The binder covers a patch of a bacterial SnoaL-like domain-containing protein where a helix, several loops and parts of the neighbouring strands meet, a surface that mixes hydrophobic side chains with charged ones. The binder is a nanobody, numbered sequentially along its chain rather than by an antibody scheme.

Target sequence: MSLEEKIVSAVHTYLASFERKDLDAIIDLYADDCWIEDPVGSDRKVGKPALREFYQIAMDAGAKGTLESEIRVAGNEAAFAFCIEIETKKGPMTINPIDVMTFNEEGKITSMRAFFGPRNQRMV

Starting nanobody: QVQLQESGGGLVQAGGSLRLSCAKSGRTSIIQVTGWFRQAPGKEREFVAAIYSGGGDTNYADSVKGRFTILRDKGMNTAYLQMNSLEPEDTAVYYCAASRLWIRDYDAFEFWGQGTQVTVSS

This is the structural model for those sequences.
Amino acid sequence: MSLEEKIVSAVHTYLASFERKDLDAIIDLYADDCWIEDPVGSDRKVGKPALREFYQIAMDAGAKGTLESEIRVAGNEAAFAFCIEIETKKGPMTINPIDVMTFNEEGKITSMRAFFGPRNQRMV
Amino acid sequence: QVQLQESGGGLVQAGGSLRLSCAKSGRTSIIQVTGWFRQAPGKEREFVAAIYSGGGDTNYADSVKGRFTILRDKGMNTAYLQMNSLEPEDTAVYYCAASRLWIRDYDAFEFWGQGTQVTVSS
Repeated sequence: MSLEEKIVSAVHTYLASFERKDLDAIIDLYADDCWIEDPVGSDRKVGKPALREFYQIAMDAGAKGTLESEIRVAGNEAAFAFCIEIETKKGPMTINPIDVMTFNEEGKITSMRAFFGPRNQRMV
Repeated sequence: QVQLQESGGGLVQAGGSLRLSCAKSGRTSIIQVTGWFRQAPGKEREFVAAIYSGGGDTNYADSVKGRFTILRDKGMNTAYLQMNSLEPEDTAVYYCAASRLWIRDYDAFEFWGQGTQVTVSS
């Protein structure tokens, strides 16, 4: 598979894994030397143990991910819009981020930044 | 496990100012939003202000807009509520609250402090 094909496959696996609660599948998409900012401007979470804690919280809240755009790939980077729906005590809520990811030559995610703010969140 | 402790409450004259602090301890790295709520005698607890992780986005109840400012220390275990132009109607017990989810549904906050009394005299 080309790097582009690996990147596109990784994004689809990433989004599909939330509803399946497949934490290992999400973590296995990342390189060992990785970090995320979710949302951009928050403290970086560095390395797989920190990412496991972060993604477990989302899965415990019943996160479901749905792609909302083409996946844009340029070189070793991708950007895509998507919807995350989660359960809260008051009912379901959506966040509509854009993620920007960088990848290594093996197609593993080396960084992820999620762009969203108050304008990108709604109660359903 | 996250613990929240409020401080800075007290008695102040109408038109005065007061600054509340909320110290967070425990696993604070998982917190995505910190907020302030208040409960006046005989009334339900109501939302006052929230500050979100990321770009420092904030939200305020209409009754306090322009008078109150929520702030946090960078890197932070402390949030503040700066209260200016205080009115007798601001008299309440003020609570700090926090959530692990980036949420706008304020009744869904998970962690709560014990509260601090603010009394505004006429």

All structures here are computed, and each change in binding is a prediction from the modelled interface rather than a measurement. Every candidate is built from and compared with the reference, the best design so far.

Problem: Evaluate how S53L, in CDR2, affects the binder.

Solution: It probably underperforms the reference by a wide margin. The binder's Ser53 only grazes the target's Pro39 and Ser42, yet with leucine there the complex has no reliable modelled arrangement. Such light contacts do not explain so large a loss.

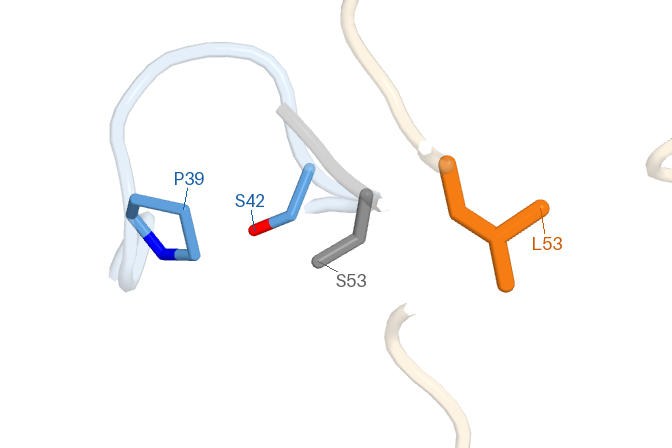
S53L near the target's Pro39 and Ser42, with the old side chain gray, the new one orange and target residues blue. These views use one predicted model apiece and draw its polar contacts as dashes; some don't hold up in repeat predictions, and the text doesn't count them.

Problem: Which direction is binding predicted to move with D57L, in CDR2?

Solution: Downward. The binder's Asp57 rests against the target's Pro118, whereas leucine merely brushes Pro39, Val40 and Gly41. The nanobody shifts and its Arg72 gains a salt bridge with the target's Asp43, but its Gln32 loses a hydrogen bond to the target's Asp38 backbone and its Asp105 leaves the target's Lys90. The greasier side chain seems to find no snug replacement site.

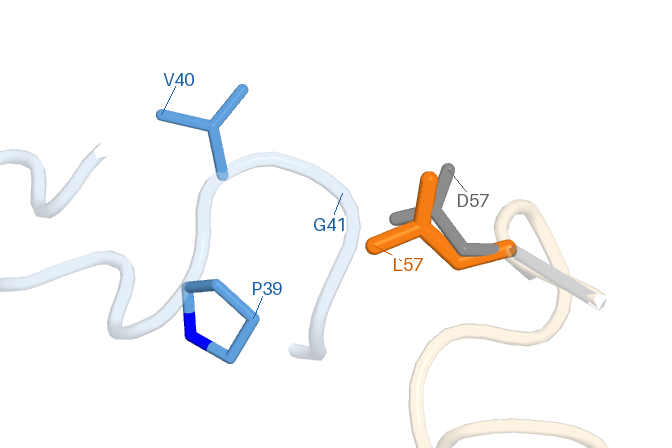
D57L with the target's Pro39, Val40 and Gly41, the old binder laid onto the new pose.

Problem: Report the expected binding outcome of R27H, in CDR1.

Solution: Likely impaired relative to the reference. The binder's Arg27 forms a salt bridge with Glu53 on the target's helix. Histidine, shorter and mostly uncharged, makes no lasting contact. The binder's Gly55 gains a backbone hydrogen bond with the target's Gly41, but binder residues Asp57, Leu101 and Trp102 each lose some packing. The salt bridge may help hold the wider interface in place.

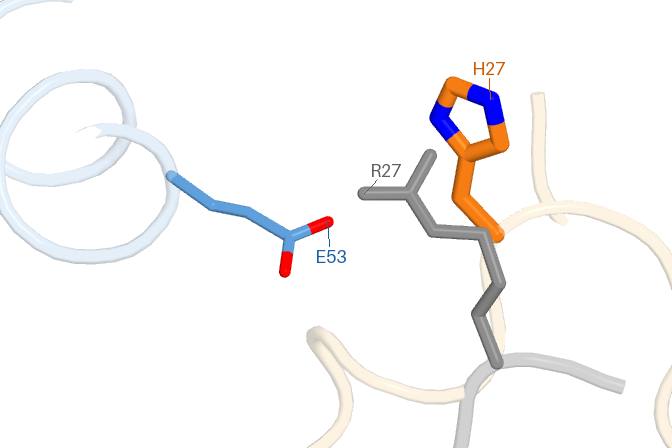
R27H with the target's Glu53.

Problem: What happens to binding when the nanobody carries S53G, in CDR2?

Solution: Binding probably deteriorates sharply. The slight touch of the binder's Ser53 on the target's Pro39 and Ser42 gives way to a complex that cannot be placed with confidence. Since both a larger and a smaller residue fare badly, crowding alone cannot be the reason. Serine's size and hydroxyl may support the shape of CDR2.

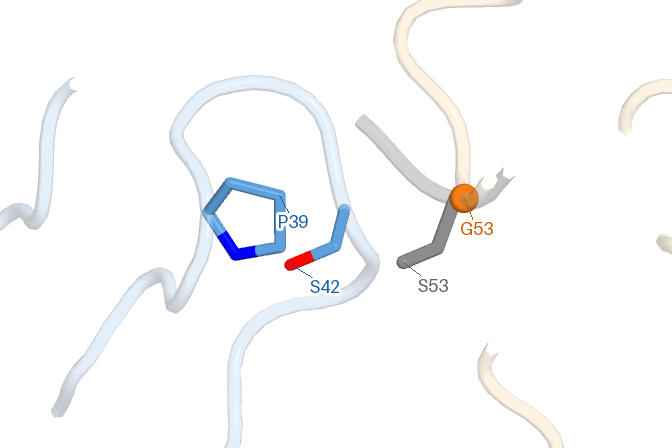
S53G with the target's Pro39 and Ser42, the variant laid onto the earlier design's pose.

Problem: What does R100V, in CDR3, do to predicted affinity?

Solution: It raises it, and this candidate becomes the reference. Arginine and valine both lie against the target's Ile57, and a compact hydrocarbon plausibly suits that hydrophobic neighbour better than a long, charged chain. The binder's Arg27 also settles against the target's Glu53, although its Leu101 loses contact with the target's Ile86.

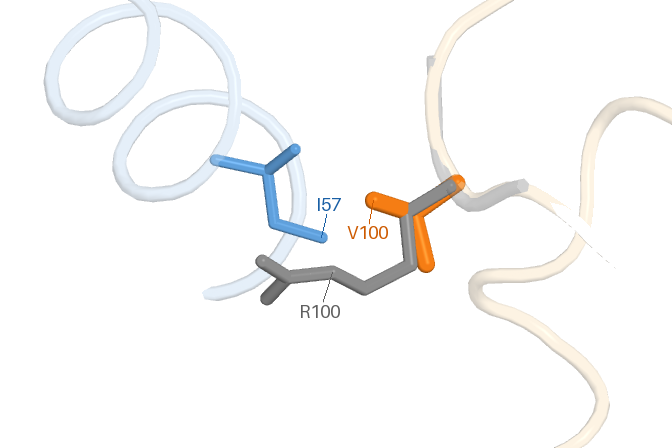
R100V with the target's Ile57.

Problem: Evaluate how R27K, in CDR1, affects the binder.

Solution: It probably underperforms the reference. Lysine still leans on the target's Glu53 but lacks arginine's salt bridge. The binder's Leu101 regains the target's Ile86 and its Asp107 makes a backbone hydrogen bond to the target's Lys89, without making up the difference. Together with histidine, this suggests that arginine's reach and forked guanidinium group matter beyond positive charge alone.

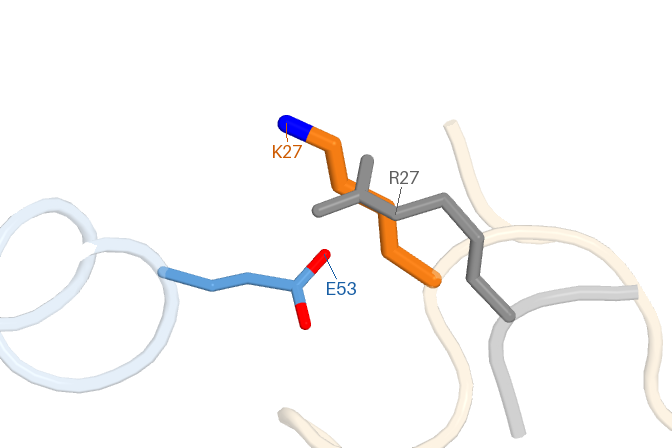
R27K with the target's Glu53.

Problem: Which direction is binding predicted to move with G54R in CDR2 and V100A in CDR3 together?

Solution: Steeply downward. In the reference, the binder's Gly54 skims the target's loop from Pro39 to Ser42, and its Val100 sits against the target's Ile57. The candidate yields no trustworthy complex. Arginine may crowd the loop and alanine may cover Ile57 poorly, but neither replacement is tested alone.

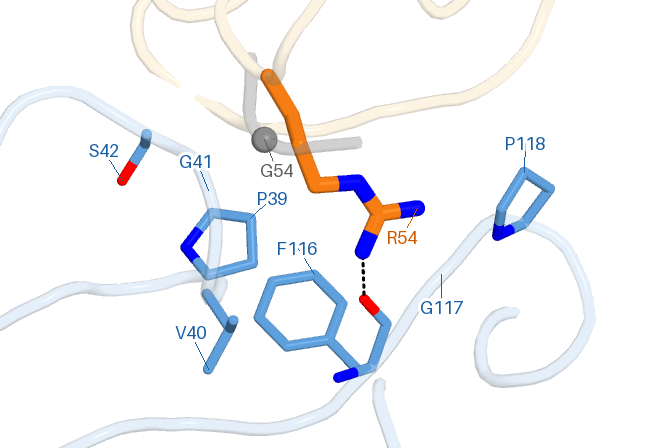
G54R with the target's Pro39 to Ser42 and Phe116 to Pro118.

Problem: Report the expected binding outcome of W102G, in CDR3.

Solution: Likely severely impaired. The binder's Trp102 nestles against the target's Pro39, Phe116, Gly117, Pro118 and Gln121, and its backbone hydrogen-bonds to Gln121. Glycine removes the entire side chain, and no dependable bound position remains. The broad ring appears to be an anchor.

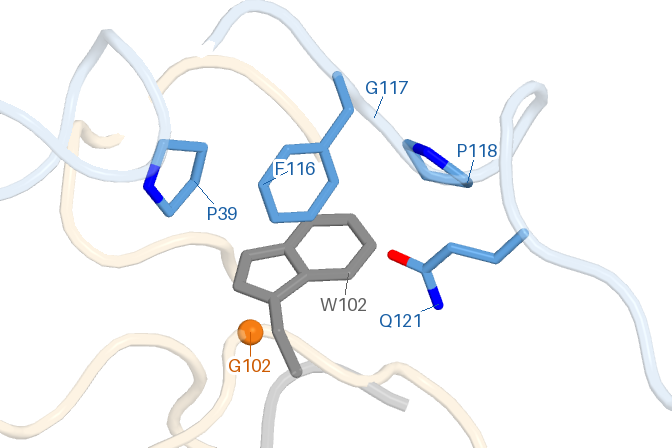
W102G with the target's Pro39, Phe116, Gly117, Pro118 and Gln121.

Problem: What happens to binding when the nanobody carries W102M, in CDR3?

Solution: Binding probably deteriorates greatly. Methionine is sizeable and hydrophobic, yet the placement of the nanobody again becomes uncertain. A flexible chain apparently cannot stand in for tryptophan's flat, rigid face against the target's prolines and Phe116.

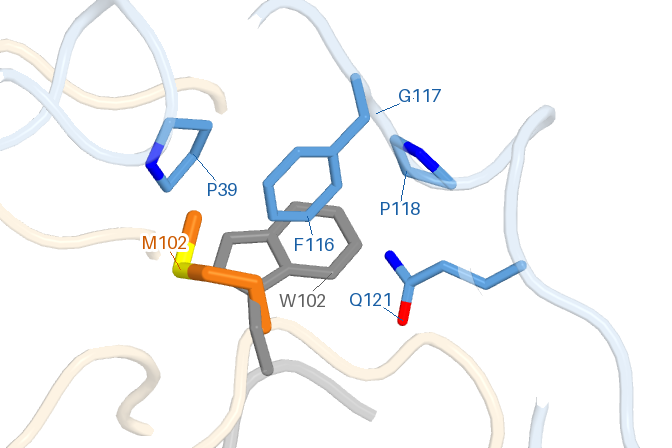
W102M with the target's Pro39, Phe116, Gly117, Pro118 and Gln121.

Problem: What do Q32E in CDR1 and R104Y in CDR3 together do to predicted affinity?

Solution: They raise it greatly, and both enter the reference. The binder's Gln32 hydrogen-bonds to the target's Asp38 backbone, while glutamate instead forms a salt bridge with the target's Lys45. At binder position 104, tyrosine keeps arginine's packing and backbone hydrogen bond with the target's Gln121 and extends its ring over Phe116, Gly117 and Pro118.

The nanobody shifts as well. Its Trp102 leaves the target's Gly117 and Pro118 and picks up Ser42, and its Asp57 also leaves Pro118. The backbones of its Gly54 and Gly55 now hydrogen-bond to the target's Asp43 and Gly41, respectively. Both the charge pair and the added ring are plausible contributors, and their shares cannot be separated.

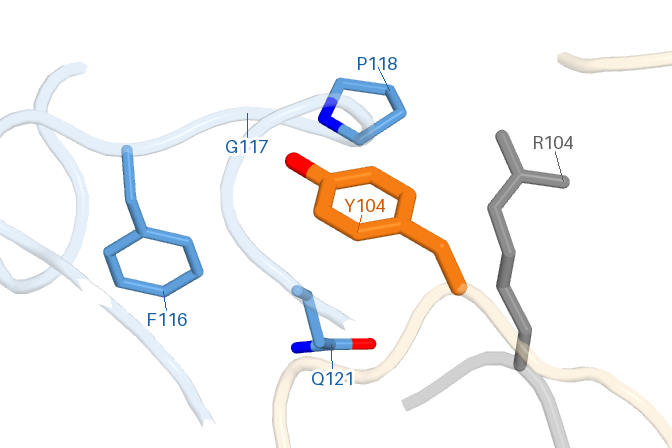
R104Y with the target's Phe116, Gly117, Pro118 and Gln121.

Problem: Evaluate how G55R, in CDR2, affects the binder.

Solution: It probably outperforms the reference, and takes its place. The binder's Gly55 offers only a backbone hydrogen bond with the target's Gly41. Arginine keeps that bond, lies along Gly41 and hydrogen-bonds to the backbone of Val40, while the binder's Asp105 gains packing against the target's Lys90. A long hydrogen-bond donor seems well suited to this loop's exposed backbone.

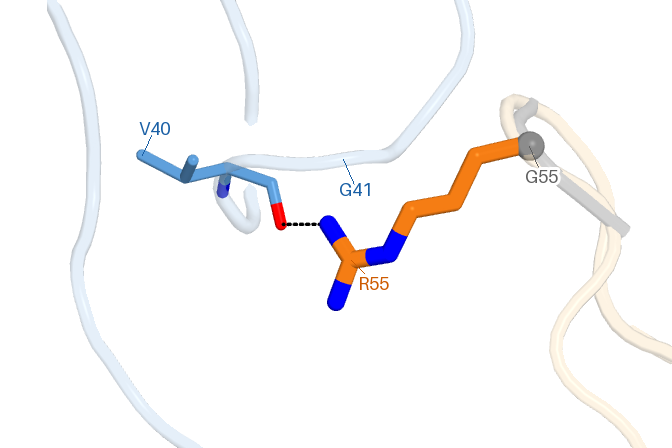
G55R with the target's Val40 and Gly41.

Problem: Which direction is binding predicted to move with W102Y, in CDR3?

Solution: It stays about flat, so tryptophan remains. Tyrosine reproduces the packing on the target's Pro39, Ser42 and Phe116 and the backbone hydrogen bond to Gln121. The contrast with glycine and methionine suggests that an aromatic ring is what counts, though those were tried before the binder gained Tyr104.

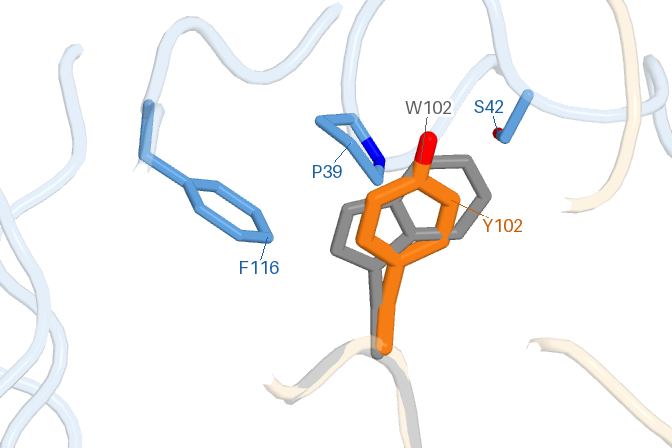
W102Y with the target's Pro39, Ser42 and Phe116.

Problem: Report the expected binding outcome of S29T in CDR1 combined with W102Y in CDR3.

Solution: Likely comparable to the reference, and neither replacement is kept. Threonine, like serine, hardly reaches the target's Glu53, and tyrosine again preserves tryptophan's contacts. The binder's Asp105 loses its packing on the target's Lys90 with no evident net cost.

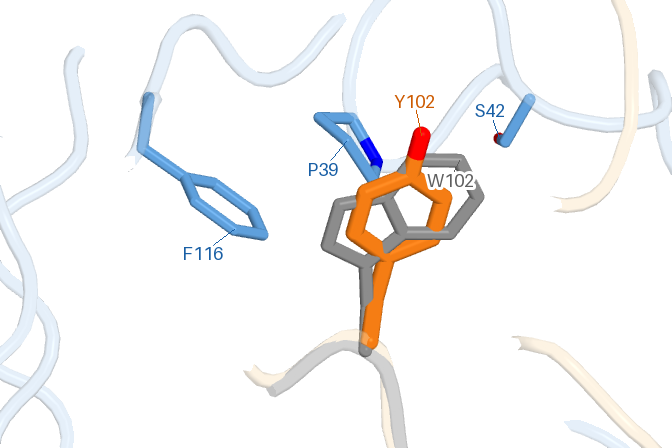
W102Y, from the candidate that also carries S29T, with the target's Pro39, Ser42 and Phe116.

Problem: What happens to binding when the nanobody carries D105N and F109K, both in CDR3?

Solution: Binding probably stays level, and the reference stands. The binder's Asp105 forms a salt bridge with the target's Lys90 and packs against Lys90 and Met123, while its Phe109 makes a backbone hydrogen bond to the target's Lys89. Neither new residue holds a stable contact. The binder's Arg55 loses its bond to the target's Val40, its Ile103 and Asp107 lose some packing, and its Arg45 nears the like-charged Lys90 of the target.

In return, the binder's Tyr104 hydrogen-bonds to the target's Phe116 backbone and its Tyr106 meets the target's Met93. These gains may offset the losses, or the contacts around Lys90 may contribute little.

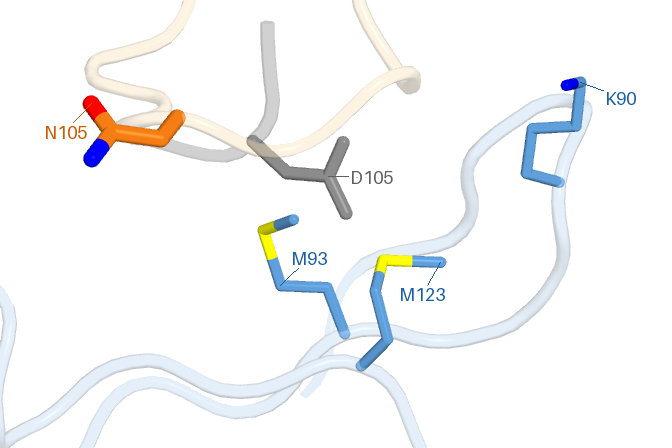
D105N with the target's Lys90, Met93 and Met123.

Problem: What does S29T alone, in CDR1, do to predicted affinity?

Solution: It leaves it essentially unchanged, so serine stays. The binder's Ser29 only brushes the target's Glu53, and threonine makes no persistent contact. The extra methyl group seems to matter little at this edge of the interface.

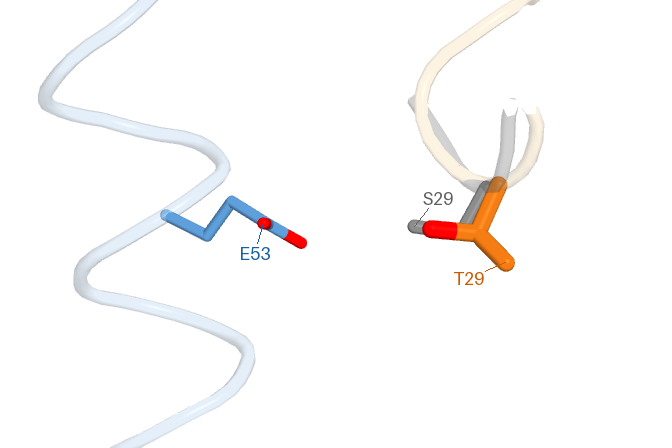
S29T with the target's Glu53.

The best design overall carries Q32E, G55R, R100V and R104Y. Its interface is modelled with confidence, and it is predicted to bind far better than the starting nanobody.

Final nanobody: QVQLQESGGGLVQAGGSLRLSCAKSGRTSIIEVTGWFRQAPGKEREFVAAIYSGRGDTNYADSVKGRFTILRDKGMNTAYLQMNSLEPEDTAVYYCAASVLWIYDYDAFEFWGQGTQVTVSS

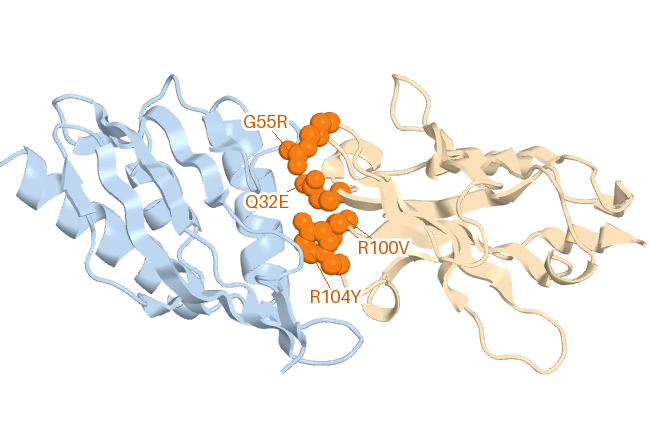
The whole final complex, with the target pale blue, the binder pale orange and the side chains that differ from the start as orange spheres.

For this target, the predictions favor aromatic rings in CDR3: tryptophan or tyrosine at binder position 102 against the target's Pro39, Ser42 and Phe116, and Tyr104 across the target's Phe116 to Pro118, both with backbone bonds to Gln121. The binder's Ile30, Leu101 and Ile103 provide hydrophobic cover for the target's Ile57, Ala61 and Met93, and valine is preferred to arginine at binder position 100.

Around that core, they favor the binder's Arg27 paired with the target's Glu53, and its Arg55 donating a hydrogen bond to the target's Val40 backbone. The binder's Glu32 pairs with the target's Lys45, though its benefit is seen only together with Tyr104. Binder positions 29, 105 and 109 appear tolerant of the changes tried. The replacements to avoid in the binder are glycine or methionine at 102, histidine or lysine at 27, leucine or glycine at 53, leucine at 57, and arginine at 54 combined with alanine at 100.